The target is the archaeal thiamine biosynthesis protein ThiS.

Target sequence: MVLVRRIGSQESQKYELSEGARIIDLLEKTEFNTETVVVRQNGKIVPEEEQLEDGDELELIPVVSGG

Starting antibody Fv, numbered sequentially along each chain: VH: QVQLVQSGAEVKKPGSSVKVSCKASGGIDDNDAFGWVRQAPGQGLEWVGSVEPLYGIANYARKFQGRVTITADKSSNIAYMELTSLRFEDTAVYYCARYRPFRFKPNSDSDSDNYGVWGQGTTVTVSS VL: QSALTQPPSASGSPGQSVTISCTGTYNNLLKGYFVSWYQQHAGKVPKLMIFEDSRRPSGVPDRFSGSKSGNTASLTVSGLQAEDEADYYCSSWDSSLDTRVFGGGTKLTVL

Co-folded model of the target and the binder:
Amino acid sequence: MVLVRRIGSQESQKYELSEGARIIDLLEKTEFNTETVVVRQNGKIVPEEEQLEDGDELELIPVVSGG
Amino acid sequence: QVQLVQSGAEVKKPGSSVKVSCKASGGIDDNDAFGWVRQAPGQGLEWVGSVEPLYGIANYARKFQGRVTITADKSSNIAYMELTSLRFEDTAVYYCARYRPFRFKPNSDSDSDNYGVWGQGTTVTVSS
Amino acid sequence: QSALTQPPSASGSPGQSVTISCTGTYNNLLKGYFVSWYQQHAGKVPKLMIFEDSRRPSGVPDRFSGSKSGNTASLTVSGLQAEDEADYYCSSWDSSLDTRVFGGGTKLTVL
Repeated sequence: MVLVRRIGSQESQKYELSEGARIIDLLEKTEFNTETVVVRQNGKIVPEEEQLEDGDELELIPVVSGG
Repeated sequence: QVQLVQSGAEVKKPGSSVKVSCKASGGIDDNDAFGWVRQAPGQGLEWVGSVEPLYGIANYARKFQGRVTITADKSSNIAYMELTSLRFEDTAVYYCARYRPFRFKPNSDSDSDNYGVWGQGTTVTVSS
Repeated sequence: QSALTQPPSASGSPGQSVTISCTGTYNNLLKGYFVSWYQQHAGKVPKLMIFEDSRRPSGVPDRFSGSKSGNTASLTVSGLQAEDEADYYCSSWDSSLDTRVFGGGTKLTVL
């Protein structure tokens, strides 16, 4: 389970993911994709290939310029 | 522990502006969010808006859109709420509160969770 | 345009349990946003009692409990004490308003 928050919304939401899931797998469950957001995992900017761990806290930072 | 200390009471005339400060004694962290809540005499709590200092992104309740500006200055450790075009109905106690939305550890406890740290309040009276 | 609806009052006798409801809409509680609860004694600063639907901050007694099911969140105060007499507010995010909202508050009286 991970907590996900879009910057500007201020509320986190819980997501359940399979073991071995990556950030790109999480984004498929959201309205966002790698062209619309930058992801900050536990306070650190990371690429979408980064593996998720149980208890991770993710910020989705909207970007305008895209990928 | 962090404390939020707000500026003193203000008496203002209709049409003027007020800027309330909220100093965070432990400093302002990139992960902080600062919210402002007001309470008119005998009324409930009303959300005014918030700012996330790292991103410079502010959010305002529709009622205040166009009249409120919420900012934070990390160099001075002060968050601000400025309300313009004051009306008699803006008479209220204005509270700042801090939310630290990310804990960076599973199962961590935090007094800052979900606006858990509040300032003492600032009374703003709009009177002619 | 109420986003979160609370009963205006609730009461109980010392030692009893009381439950305060907070009913939301499609744009807040049904979207799965967390609910928090605040206690405010007359003339005092609000205090966070429950966050993330059911979690208690450090220092809040376990006789305060929160729950959420569908469109309704509940704050339950068990073992009611005179000091619990206060106003209680629920709060959540609302996606339609794109902001945080508070319920109208519930005045809890201990009889």

All structures and effects on binding described here are computed predictions, not measurements.

## VL R100N

Q: The starting design cannot be placed reliably on ThiS, so VL Arg100, in CDR-L3, has no assignable contacts. What does asparagine do here?

A: The substitution is predicted to strengthen binding and is kept. Asn100 rests against target Gln10 and hydrogen-bonds to the backbone of Gly8 and Gln10. A short, neutral amide probably fits this loop better than a long, charged side chain.

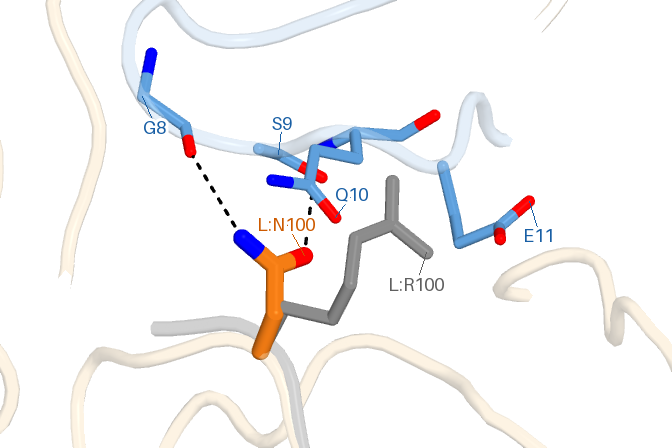
VL R100N near target Gly8 to Glu11, with the old binder overlaid on the new pose (old side chain gray, new orange, target blue). Each close-up shows one of several predicted models, with close polar atoms joined by dashes; the description keeps to bonds found in a majority of the models.

## VH E52M

Q: VH Glu52, in CDR-H2, forms a salt bridge with target Arg5, touches Ile7 and hydrogen-bonds to the Gly8 backbone. Can methionine stand in?

A: This mutant is expected to be a weaker binder, and Glu52 stays. The docking becomes uncertain, plausibly because methionine cannot replace either polar interaction.

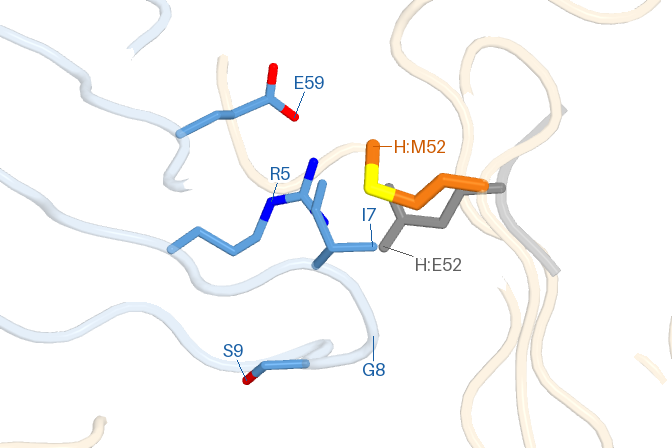
VH E52M with target Arg5, Ile7, Gly8 and Glu59.

## VH I57S

Q: VH Ile57, also in CDR-H2, lies against target Ile7 and Pro62. What happens with a small serine?

A: Predicted binding hardly changes, and Ile57 remains. Serine only grazes Ile7, while VH Glu52 now sits near the like-charged target Glu59. Isoleucine's packing apparently contributes little.

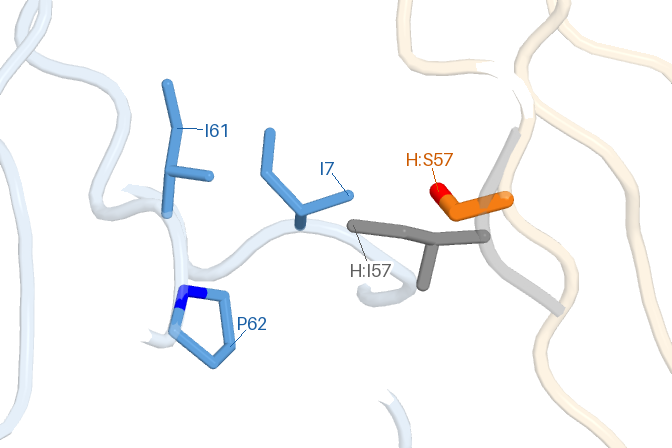
VH I57S with target Ile7, Ile61 and Pro62.

## VH F104Y and VL G32N

Q: VH Phe104, in CDR-H3, contacts target Asn42, Gly43 and Glu57, while VL Gly32, in CDR-L1, brushes Ser12, Gln13 and Lys14. How do tyrosine and asparagine fare in their respective places?

A: The pair is predicted to strengthen binding, and both carry forward. Tyr104 still meets Asn42 and Gly43, trading the Glu57 contact for a hydrogen bond to Glu59. Asn32 stays peripheral. The added hydroxyl may help, but neither substitution is tested alone.

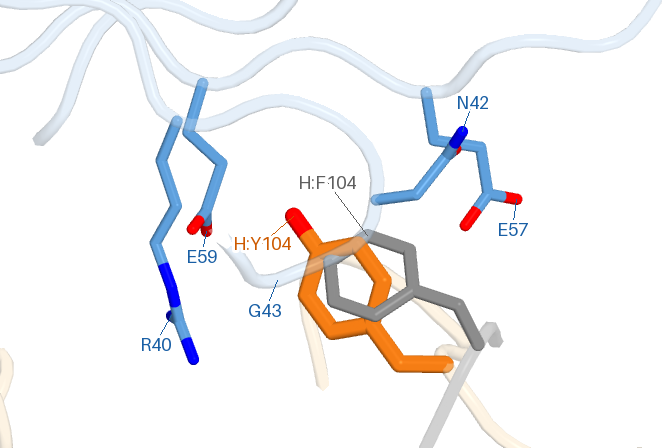
VH F104Y with target Arg40, Asn42, Gly43, Glu57 and Glu59.

## VL S95L

Q: VL Ser95, in CDR-L3, hydrogen-bonds to target Glu31. How does leucine compare?

A: A weaker binder is expected, so serine stays. Leucine touches Glu31 without bonding to it, and a carboxylate probably prefers the hydroxyl. A new contact between VH framework residue Trp47 and target Gln10 does not compensate.

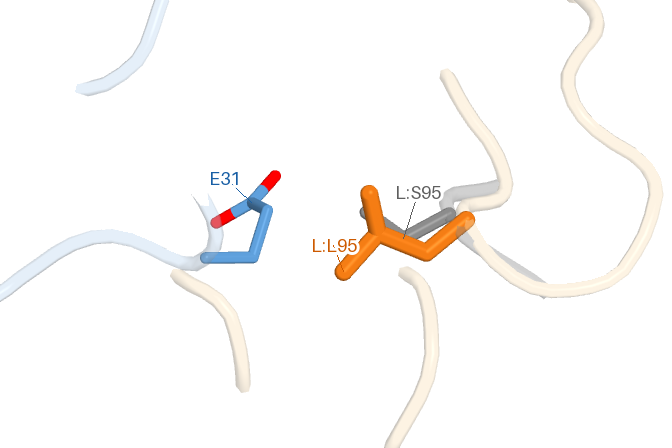
VL S95L with target Glu31.

## VH F102R

Q: VH Phe102, in CDR-H3, spreads across target Leu3 to Arg5 and Glu57 to Glu59. What does arginine make of this surface?

A: Binding is predicted to stay about level, and Phe102 is retained. Arginine touches Leu3 and forms a salt bridge with Glu57, while VH Trp47 meets target Gln10. The charge pair may offset the lost packing.

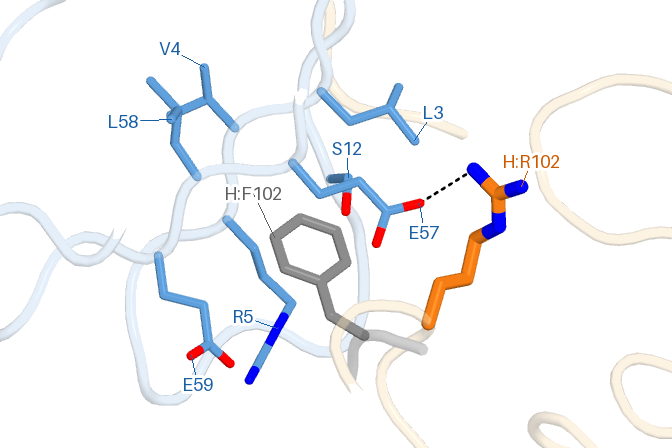
VH F102R with target residues including Leu3, Arg5, Glu57 and Glu59.

## VL D98N

Q: VL Asp98, in CDR-L3, makes a salt bridge with target Arg6. What if it becomes the similarly shaped asparagine?

A: The change is predicted to weaken binding sharply and is dropped. No dependable binding arrangement emerges. Since the shape is nearly preserved, the missing negative charge is the likely cause.

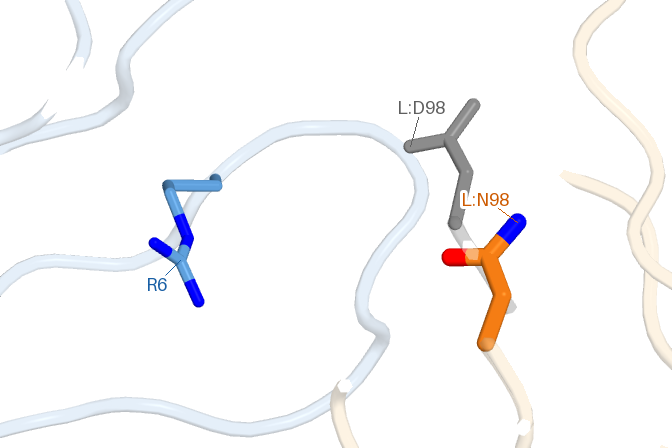
VL D98N with target Arg6.

## VL K31E

Q: VL Lys31, in CDR-L1, has a backbone hydrogen bond to target Gln13 and a salt bridge with target Glu31. What follows from reversing its charge?

A: The mutant is expected to be a weaker binder, so lysine stays. The glutamate makes no lasting contact, probably repelled by target Glu31. VL Tyr38 also loses its hydrogen bond to target Gln10.

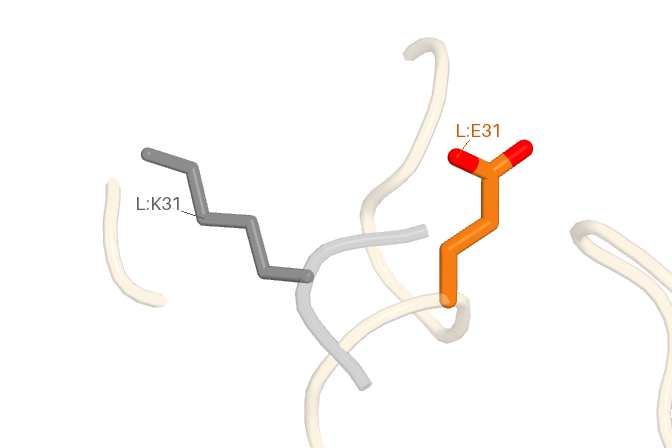
VL K31E, with the old binder overlaid on the new pose and no target residue close enough to draw.

## VL F34T

Q: VL Phe34, in CDR-L1, touches target Leu3, Glu11, Ser12 and Lys14, and pairs backbone to backbone with Ser12. How does threonine do?

A: Predicted binding is essentially unchanged, and Phe34 remains. Threonine loses Leu3 but keeps the backbone pairing and adds hydrogen bonds to Glu11 and the Ser12 backbone. VL Glu52 and Asp53 also engage target Lys14. These polar gains seem to balance the missing ring.

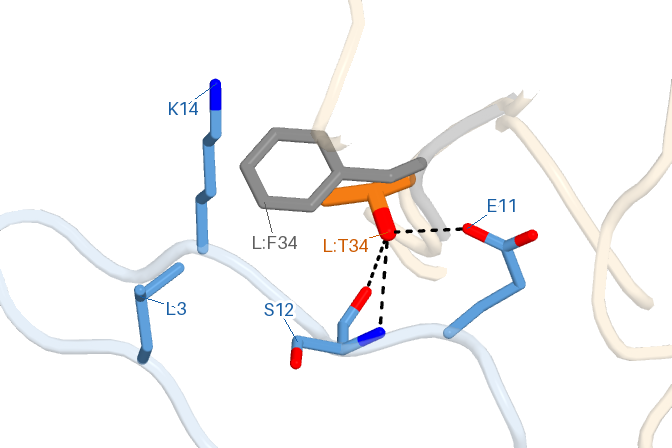
VL F34T with target Leu3, Glu11, Ser12 and Lys14.

## VL W93Y

Q: VL Trp93, in CDR-L3, covers target Arg6, Gly8 and Ser9. Is tyrosine interchangeable with it?

A: Tyrosine is predicted to weaken binding and is not kept. It reaches only Ser9, suggesting that this loop favors the broader indole ring. Target Gln10 gains contacts with VH Trp47 and Tyr115 but loses its hydrogen bond to VL Tyr38.

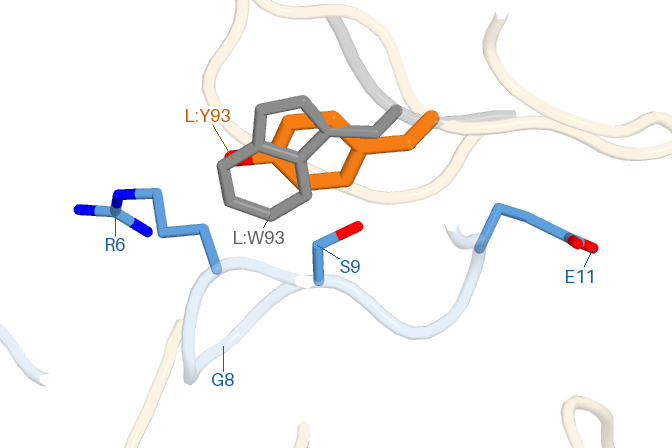
VL W93Y with target Arg6, Gly8, Ser9 and Glu11.

## VH Y55E and VL D98Q

Q: VH Tyr55, in CDR-H2, nestles among target Ile7, Arg40, Glu59 and Ile61, hydrogen-bonding to Arg40 and Glu59. VL Asp98 pairs with target Arg6. What if they become glutamate and glutamine, respectively?

A: A far weaker binder is expected, and neither substitution is kept. The model finds no convincing placement. Given D98N, neutralizing Asp98 might be enough, so the effect of Y55E is unresolved.

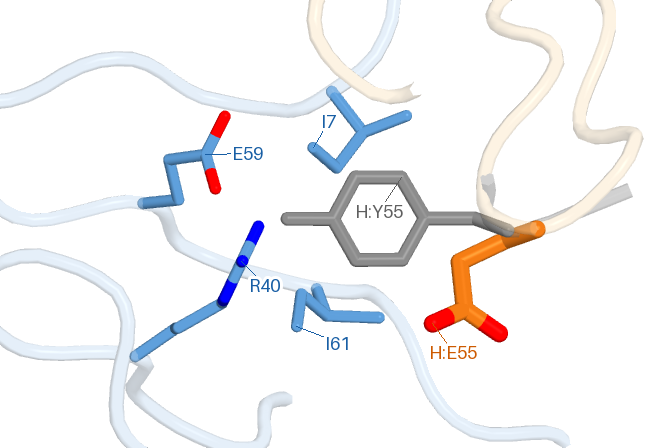
VH Y55E overlaid on the earlier design's pose, with target Ile7, Arg40, Glu59 and Ile61.

## VH Y55K

Q: What about lysine alone in place of VH Tyr55, with its packing and its hydrogen bonds to target Arg40 and Glu59?

A: This substitution is predicted to weaken binding, so tyrosine stays. Lysine touches Ile7 and forms a salt bridge with Glu59, but brings positive charge near Arg5 and Arg40. A neutral, hydrogen-bonding ring likely suits these mixed charges better.

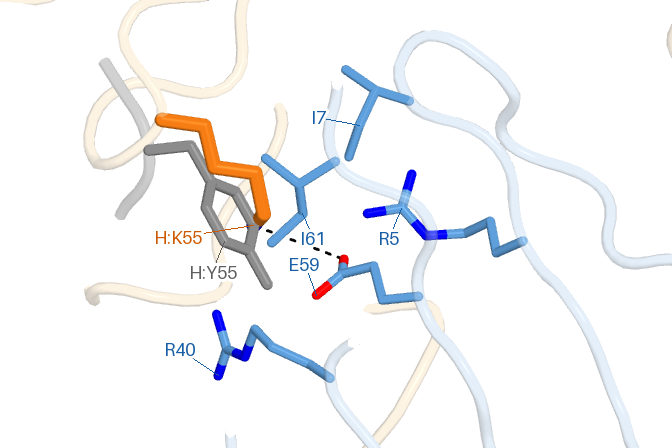
VH Y55K with target Arg5, Ile7, Arg40, Glu59 and Ile61.

## VH R103N

Q: VH Arg103, in CDR-H3, makes only glancing contact with target Glu57. What does asparagine change?

A: The mutant is expected to be a much weaker binder and is set aside. Its position on ThiS is uncertain. So slight a contact does not explain this, though arginine may support the loop's shape or attract nearby acidic residues.

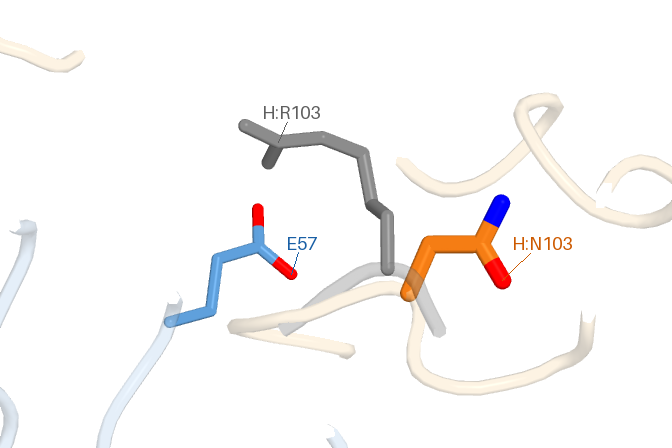
VH R103N with target Glu57.

## VL T99Q

Q: VL Thr99, in CDR-L3, has no persistent contact with ThiS. Does glutamine make a difference?

A: It is predicted to strengthen binding and joins the best design so far. Gln99 makes no stable contact either, so the effect is probably indirect. VL Asn32 gains a backbone pairing with target Lys14, VL Tyr33 meets Glu11, and VH Trp47 replaces VL Tyr38 in hydrogen-bonding to Gln10. VH Phe102 loses touch with target Val4 and Leu58.

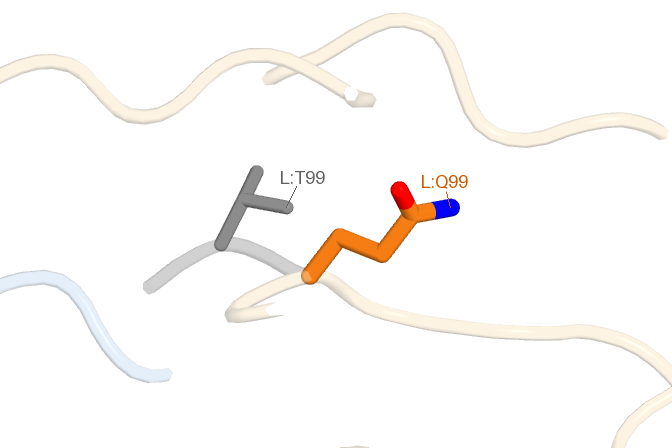
VL T99Q, with no target residue close enough to draw.

## VH I57W

Q: In the best design so far, VH Ile57 touches only target Ile7. What happens with a bulky tryptophan?

A: A stronger binder is expected, and Trp57 carries forward. It spans Ile7 and Pro62. VH Tyr55 gains packing against target Arg40 and VL Trp93 against Gly8, while VH Asn59 loses its Gly8 contact. Since serine made little difference, the gain may require a large ring to cover this hydrophobic patch.

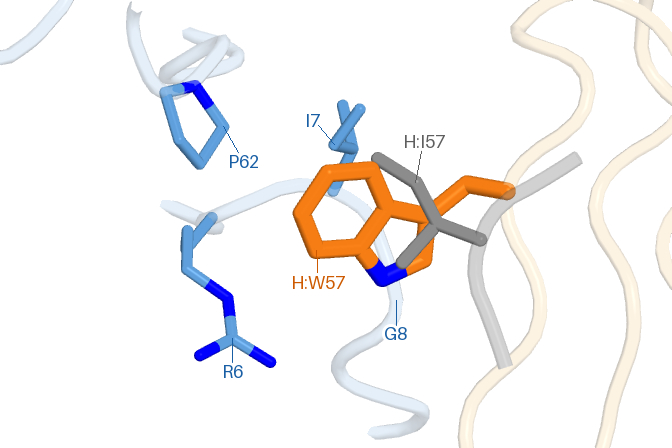
VH I57W with target Arg6, Ile7, Gly8 and Pro62.

## VH P101S and VL Y33T

Q: VH Pro101, in CDR-H3, rests on target Arg5. VL Tyr33, in CDR-L1, contacts target Glu11 and Gln13 and hydrogen-bonds to Glu31. How do serine and threonine do in their respective places?

A: Together they are predicted to weaken binding greatly, and both are discarded. No reliable complex emerges. Losing proline's rigidity or tyrosine's reach could be responsible, but this mutant cannot separate the two.

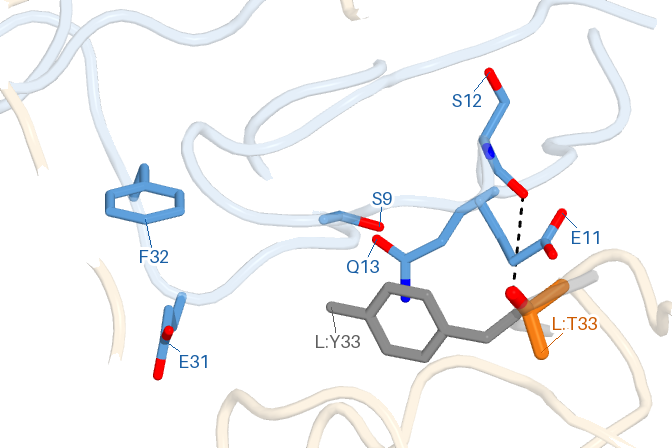
VL Y33T with target residues including Glu11, Gln13 and Glu31.

## What ThiS wants from a binder

The best design overall combines VH I57W and F104Y with VL G32N, T99Q and R100N. It is expected to be a far stronger binder than the start, with a moderately confident predicted interface.

Final sequence: VH: QVQLVQSGAEVKKPGSSVKVSCKASGGIDDNDAFGWVRQAPGQGLEWVGSVEPLYGWANYARKFQGRVTITADKSSNIAYMELTSLRFEDTAVYYCARYRPFRYKPNSDSDSDNYGVWGQGTTVTVSS VL: QSALTQPPSASGSPGQSVTISCTGTYNNLLKNYFVSWYQQHAGKVPKLMIFEDSRRPSGVPDRFSGSKSGNTASLTVSGLQAEDEADYYCSSWDSSLDQNVFGGGTKLTVL

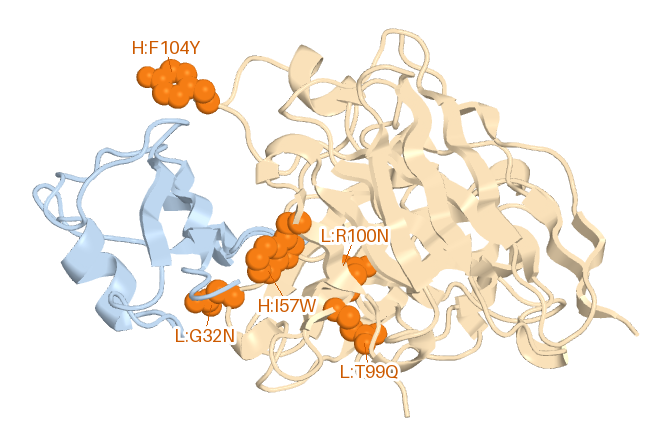
The final complex, with the target pale blue, the binder pale orange and side chains that differ from the start as orange spheres.

The predictions favor acidic side chains at VH 52 and VL 98, facing target Arg5 and Arg6. They favor aromatic cover around the neighboring target residues: VH Tyr55 among Ile7, Arg40, Glu59 and Ile61, VH Trp57 over Ile7 and Pro62, and VL Trp93 along Gly8 to Glu11. A small amide at VL 100 suits target Gln10, while CDR-L1 pairs with the backbone of Ser12 and Lys14.

VH Arg103, VL Lys31, VL Ser95 and VL Gln99 are also preferred, despite few or no direct contacts in the final model. VH Pro101 and VL Tyr33 are safest kept, although they are tested only together. VH 102 tolerates arginine, and VL 34 tolerates threonine.

The changes to avoid, by these predictions, are neutralizing either key acid, shrinking VL Trp93, putting positive charge at VH 55 or negative charge at VL 31, and replacing the VL Ser95 hydroxyl with a hydrophobic group.